# Nanobody changes against a bacterial VRR-NUC domain protein

The target is a bacterial VRR-NUC domain-containing protein, and the sequence used may cover just one domain of it. Its site combines helices, strands and loops, with hydrophobic side chains lying among charged and polar ones.

Target sequence: MTPEGKVKKQVKKILDDIGAYHFSPMTAGFGRSGVPDIIACVKGKFIGIECKAGKNEPTLLQKHNMKLINQSGGLSIVVNESNIEALLTLVKEI

Starting nanobody (VHH): EVQLVESGGGVVQPGGSLRLSCVASRIDISGDVMAWYRQTPGNQRDWLATILVSGRSFYADSVKGRFTVSRDNAKNTVYLQMNSLRPEDTALYYCRDLVSGYWGQGTLVTVSS

Folding the sequences together gives this model.
Amino acid sequence: MTPEGKVKKQVKKILDDIGAYHFSPMTAGFGRSGVPDIIACVKGKFIGIECKAGKNEPTLLQKHNMKLINQSGGLSIVVNESNIEALLTLVKEI
Amino acid sequence: EVQLVESGGGVVQPGGSLRLSCVASRIDISGDVMAWYRQTPGNQRDWLATILVSGRSFYADSVKGRFTVSRDNAKNTVYLQMNSLRPEDTALYYCRDLVSGYWGQGTLVTVSS
Repeated sequence: MTPEGKVKKQVKKILDDIGAYHFSPMTAGFGRSGVPDIIACVKGKFIGIECKAGKNEPTLLQKHNMKLINQSGGLSIVVNESNIEALLTLVKEI
Repeated sequence: EVQLVESGGGVVQPGGSLRLSCVASRIDISGDVMAWYRQTPGNQRDWLATILVSGRSFYADSVKGRFTVSRDNAKNTVYLQMNSLRPEDTALYYCRDLVSGYWGQGTLVTVSS
């Protein structure tokens, strides 16, 4: 399992533990490109989580989608090893 | 190039207060979720606070009630108000843009008697 895959697994566990509806978009070339790795509904809020490992950054397209989610009243952030605990607090208190 | 620059660090006595600033250049952070972290020597960076685009904020238990994150989008700036400082708050403090993943370079806070 890749380091990024480990982050994604930890995020999914947090979402499962709180009972949030979530899925990983798969476009197969037909949908919007650069969408977050995980889309979730947490207490009615649309949440897009981009999972990265270490120093890896979102692509320009990924950043664009994240800003659009945030501008629309949703919540979109990058998550890596350094903010898994921050994500837990955010989803519990949102 | 994109920069996040923290300032306002310094030496303060236990029980004292400091206000940190994080000014962004060449990136507009008004539409981004922003966070503060700190790091002690030999350790990983610890999350402290997150502020949403709406201004709603979230805190680690270790700083809840003592630290307040805020933003001034007109100045492209995020702040961390630190009150009731303790020696264990001594660290290098970083801001981070949680959309881009960029980090600032850090500002040093020393709490000593």

Structures and binding effects alike are computed by a model, not measured. Numbering is sequential along each chain and follows no antibody scheme.

At the start, the binder's CDR1 meets target K67 and I77, while CDR2 covers target N70, L75 and the C-terminal end. CDR3 touches the target helix bearing K63 and M66 and the strand bearing I77 and V78. Framework residues also take part. Each candidate is made from, and compared with, the best design so far, called the reference.

## S100N

S100N in CDR3 ranks far lower than the starting design and is dropped. Serine rests against target K63, but with asparagine the model cannot place the binder reliably. There may be too little room for the larger amide.

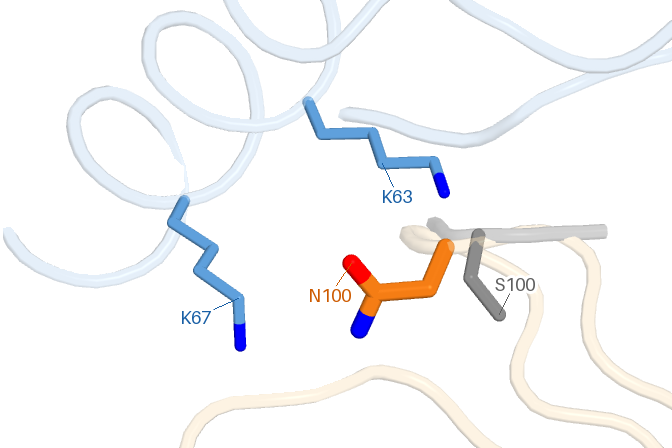
S100N near target K63 and K67, with the old side chain in gray, the new one in orange and target residues in blue. Throughout, dashed lines are the polar contacts of just the one model drawn; the discussion ignores those that don't recur across predictions.

## G101S

G101S in CDR3 is expected to enhance affinity, and this candidate becomes the reference. Glycine only grazes target V78, whereas serine lies against target E57. The added contact may help, as may a less flexible backbone.

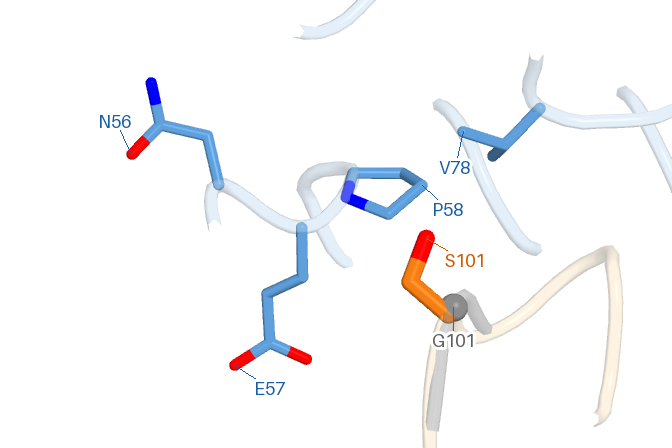
G101S beside target N56, E57, P58 and V78.

## L98R

With L98R in CDR3, predicted affinity falls sharply, so leucine stays. It sits against target I77 and forms a backbone-to-backbone hydrogen bond with target V78. Arginine yields no dependable complex, perhaps because a long, positively charged side chain fits poorly against this hydrophobic strand.

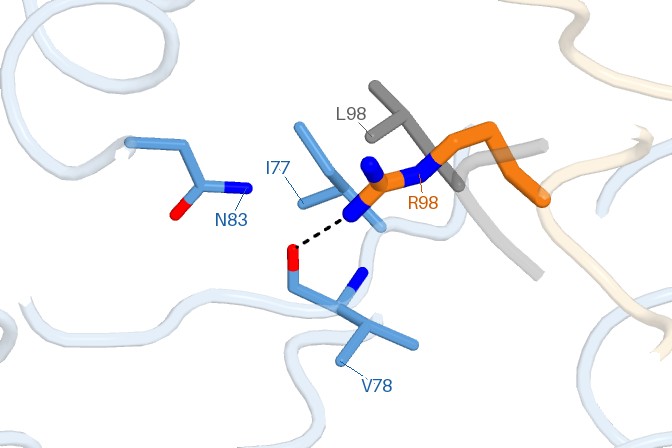
L98R with target I77, V78 and N83.

## L98E

L98E ranks about level with the reference and is not kept. Glutamate preserves leucine's contacts with target I77 and V78 and adds a hydrogen bond to target N83. Elsewhere, the backbone of binder G31 gains a hydrogen bond to target N70, while binder R96 loses one to target S82. These gains and losses may cancel.

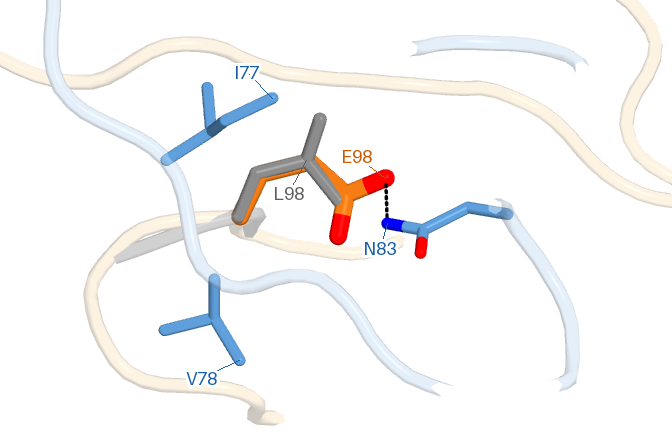
L98E with target I77, V78 and N83.

## Y102F

Y102F in CDR3 leaves expected affinity essentially unchanged, and tyrosine is retained. Both rings lie against target E57, suggesting that the hydroxyl adds little in this reference.

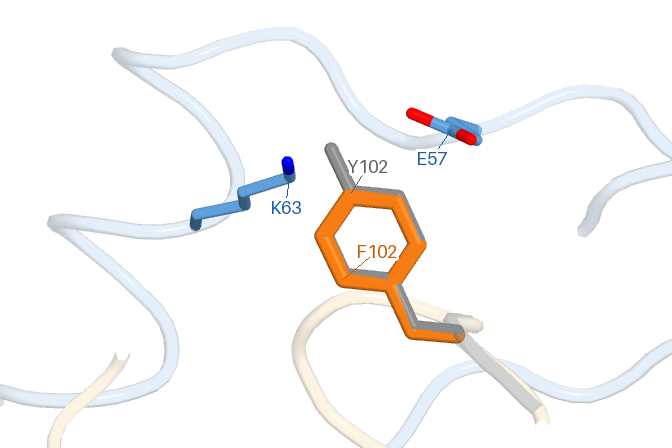
Y102F near target E57 and K63.

## V33I

The CDR1 change V33I ranks much lower and is discarded. Valine contacts target I77, while the isoleucine candidate has no reliable binding arrangement. Since isoleucine is just one carbon larger and still hydrophobic, a tight fit is the likely explanation.

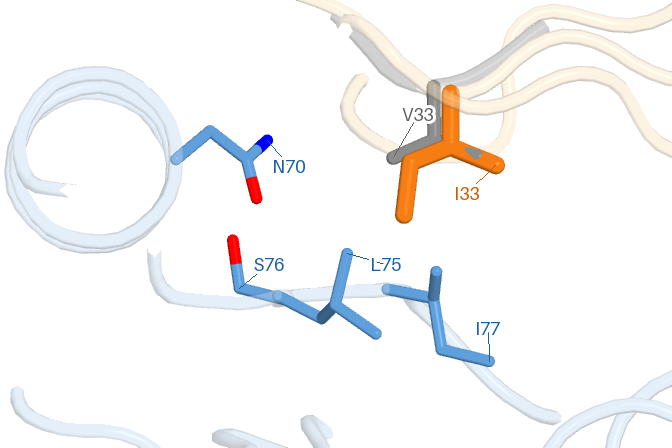
V33I among target N70, L75, S76 and I77.

## L98I

L98I is expected to reduce affinity greatly, leaving the reference as it is. The model cannot settle on a complex, so the fate of leucine's contacts with target I77 and V78 is unknown. The two residues are isomers, which points to shape: isoleucine branches at the beta carbon, next to the backbone.

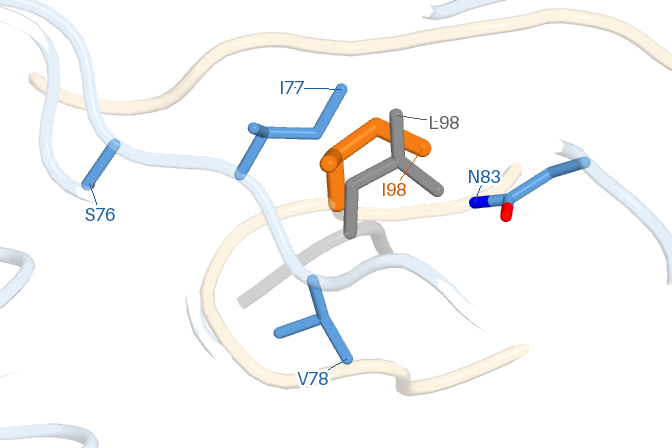
L98I beside target S76, I77, V78 and N83.

## D32Q

D32Q in CDR1 ranks far below the reference and is rejected. Aspartate forms a salt bridge with target K67, whereas neutral glutamine finds no lasting partner. Binder D28 also loses its backbone hydrogen bond to that lysine, and binder L52 and V99 lose their packing against target L75 and K63, respectively. The charge pair may therefore help position all three loops.

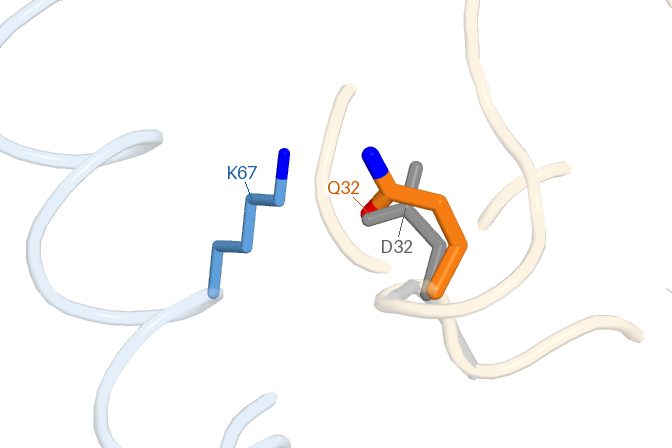
D32Q next to target K67.

## V99T

A large drop in predicted affinity follows V99T in CDR3, so valine remains. It nestles against target K63 and M66, while threonine leaves the binder's placement uncertain. Exchanging a methyl for a hydroxyl hardly alters shape, suggesting that this helix face prefers a nonpolar partner.

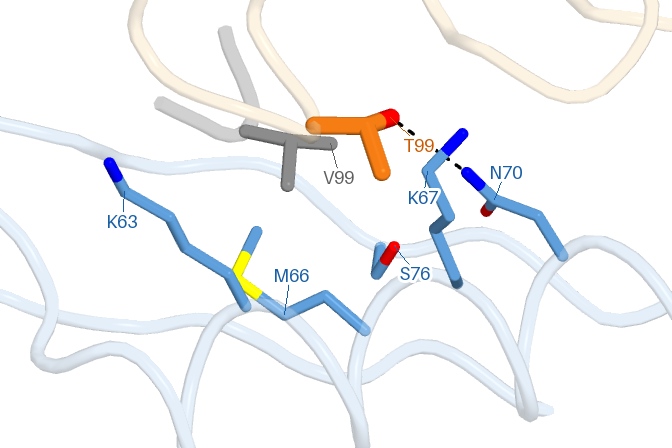
V99T with target K63, M66, K67, N70 and S76.

## S101I

S101I ranks lower, and serine stays. Isoleucine keeps the contact with target E57, adds a backbone hydrogen bond to it and reaches target K55 and V78. However, binder L52 no longer packs against target L75, nor binder V99 against target K63. The bulky side chain may gain local contacts at the expense of the wider fit.

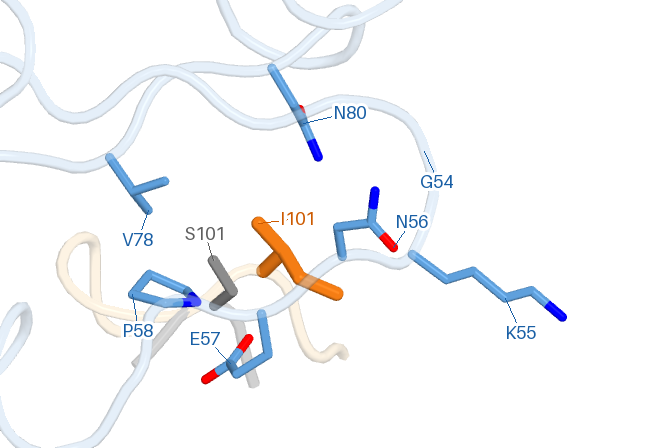
S101I near target G54 through P58, V78 and N80.

## L52F

In CDR2, L52F is expected to reduce affinity severely and is set aside. Leucine makes a hydrophobic contact with target L75, but no trustworthy complex emerges with phenylalanine. Its rigid ring is probably too large for the space.

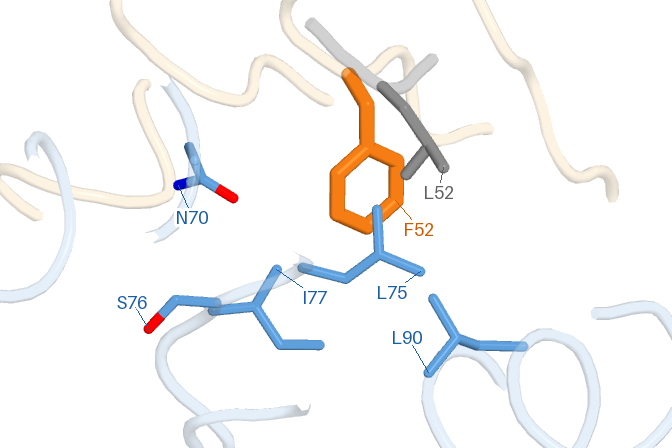
L52F among target N70, L75, S76, I77 and L90.

## L98V

L98V ranks far lower and is not adopted. Leucine's hold on target I77 and V78 gives way to an uncertain binding geometry. Valine, like isoleucine, is beta-branched, while the tolerated glutamate is not. Together with arginine's result, this suggests a need for medium length without branching near the backbone.

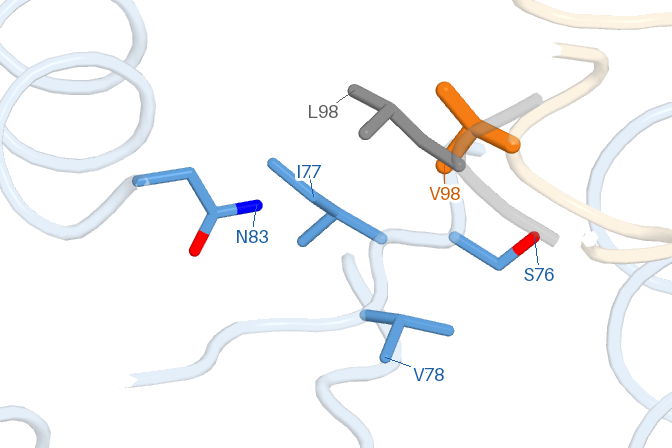
L98V beside target S76, I77, V78 and N83.

## G31P

G31P in CDR1 ranks higher and joins G101S in the reference. Glycine only brushes target K67 and N70. Proline rests against target K67 and Q71, and its backbone hydrogen-bonds to target N70. Binder V99 also gains contact with target K67, although binder D28 loses its backbone hydrogen bond there. The ring plausibly stiffens the loop while offering the helix more surface.

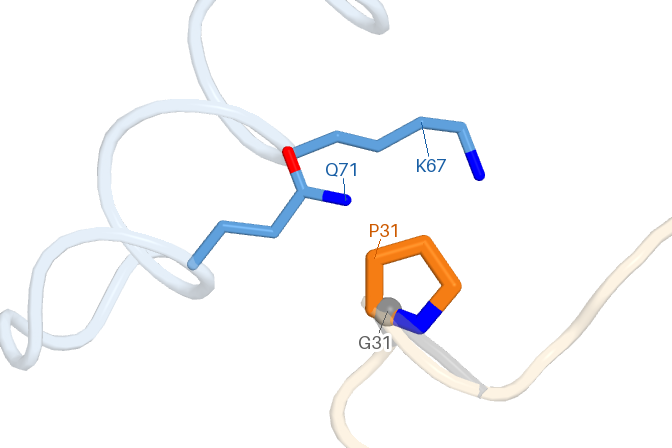
G31P next to target K67 and Q71.

## Y59H

Y59H in CDR2 makes no appreciable difference to the ranking and is not carried forward. Tyrosine and histidine both make only glancing contact with target T89, consistent with a peripheral position.

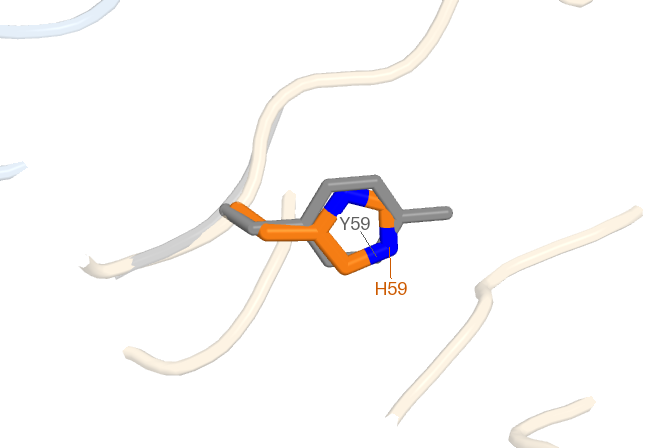
Y59H, with no target residue close enough to be drawn.

## V33D

Expected affinity is much reduced by V33D, and the reference stands. Valine's contact with target I77 is hydrophobic, and the aspartate candidate cannot be placed with confidence. Burying a charge there is probably costly. Taken with V33I, this suggests that both size and polarity matter.

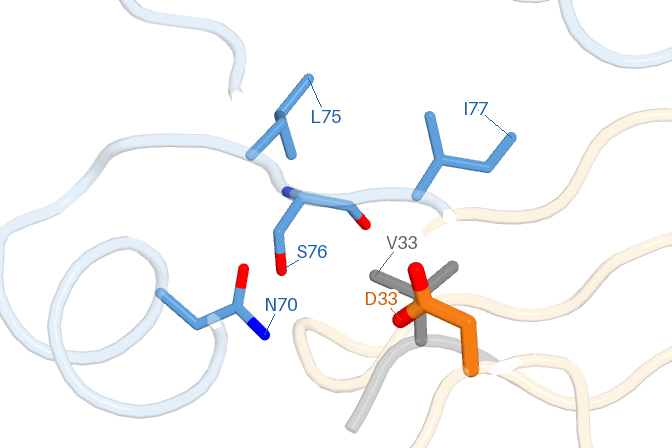
V33D among target N70, L75, S76 and I77.

## S101N

S101N is expected to enhance affinity and enters the reference alongside G31P. Where serine lies against target E57, asparagine hydrogen-bonds to the backbone of target G54 and N56 and touches target V78. Binder Y102 gains packing and a hydrogen bond with target E57.

There are possible costs: binder R96 loses its hydrogen bond to target S82, and binder R45 approaches the like-charged target K55. Even so, a compact amide seems to suit this loop's exposed backbone better than glycine, serine or isoleucine does.

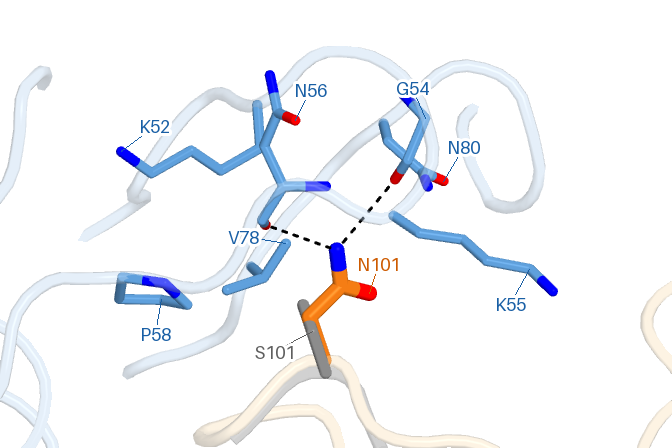
S101N with nearby target residues, including G54, K55, N56 and V78.

## S100H

S100H ranks much lower and is dropped. In this reference, serine only skims target E57, P58 and K63, and histidine scarcely meets K63. Those contacts explain little, but the salt bridge between binder D32 and target K67 disappears. As with asparagine, extra bulk here may disturb how the binder sits.

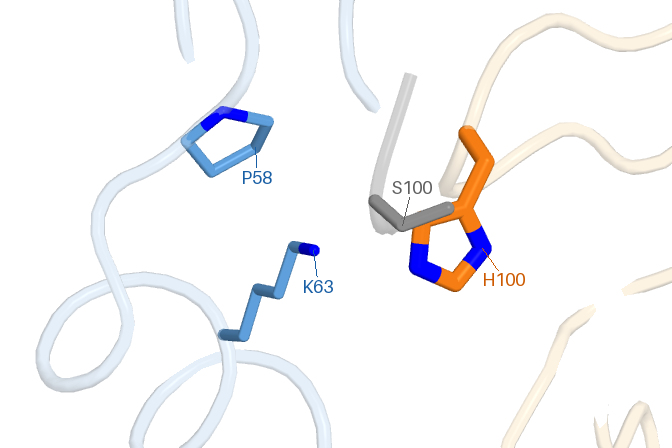
S100H near target P58 and K63.

## V99Y

V99Y is predicted to reduce affinity steeply, so valine is kept. It fits against target K63, M66 and K67, whereas tyrosine gives no credible bound arrangement. The large, polar-tipped ring probably crowds a spot suited to a small nonpolar group.

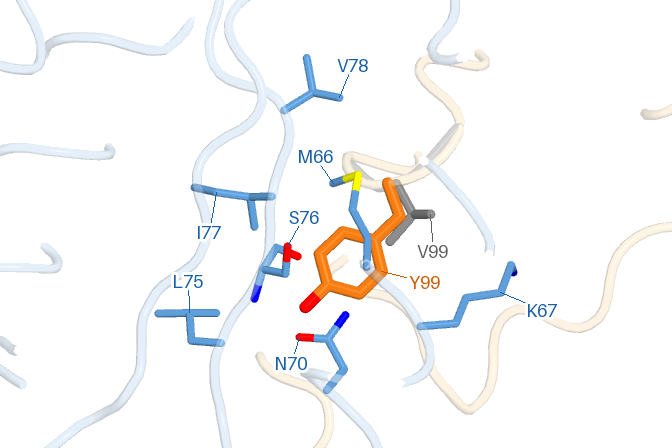
V99Y laid onto the reference's pose, with target M66, K67, N70 and L75 through V78.

## The resulting design and what the target wants

The best design overall carries G31P and G101N, the latter reached by way of serine. It ranks far higher than the start, and its interface is predicted with confidence.

Final nanobody: EVQLVESGGGVVQPGGSLRLSCVASRIDISPDVMAWYRQTPGNQRDWLATILVSGRSFYADSVKGRFTVSRDNAKNTVYLQMNSLRPEDTALYYCRDLVSNYWGQGTLVTVSS

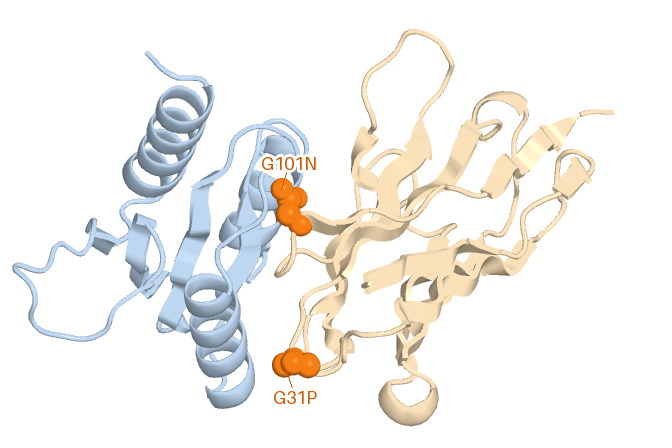
The whole final complex, with the target in pale blue, the binder in pale orange and side chains that differ from the start as orange spheres.

The predictions favor closely fitted aliphatic side chains at the center: binder V33 and L98 against target I77, binder L52 against target L75, and binder V99 against target K63, M66 and K67. Binder position 98 also pairs with the backbone of target V78 and, of the replacements tried, accepts only glutamate.

Around that center, they favor proline at binder position 31 against the helix, aspartate at 32 for the salt bridge with target K67, a small serine at 100, and asparagine at 101 to bond with the target's loop backbone. Binder positions 59 and 102 tolerate the aromatic swaps tried, though Y102F precedes the hydrogen bond to target E57 that appears with S101N. Binder W47, R56, F58 and K64 engage the target's C-terminal region, but their importance is untested.

The predictions argue against extra bulk at binder positions 33, 52, 99 and 100, polar groups at 33 and 99, arginine or beta-branching at 98, isoleucine at 101, and loss of the charge at 32. Even conservative changes can be costly here, and a new local contact is worth judging by what happens across the rest of the interface.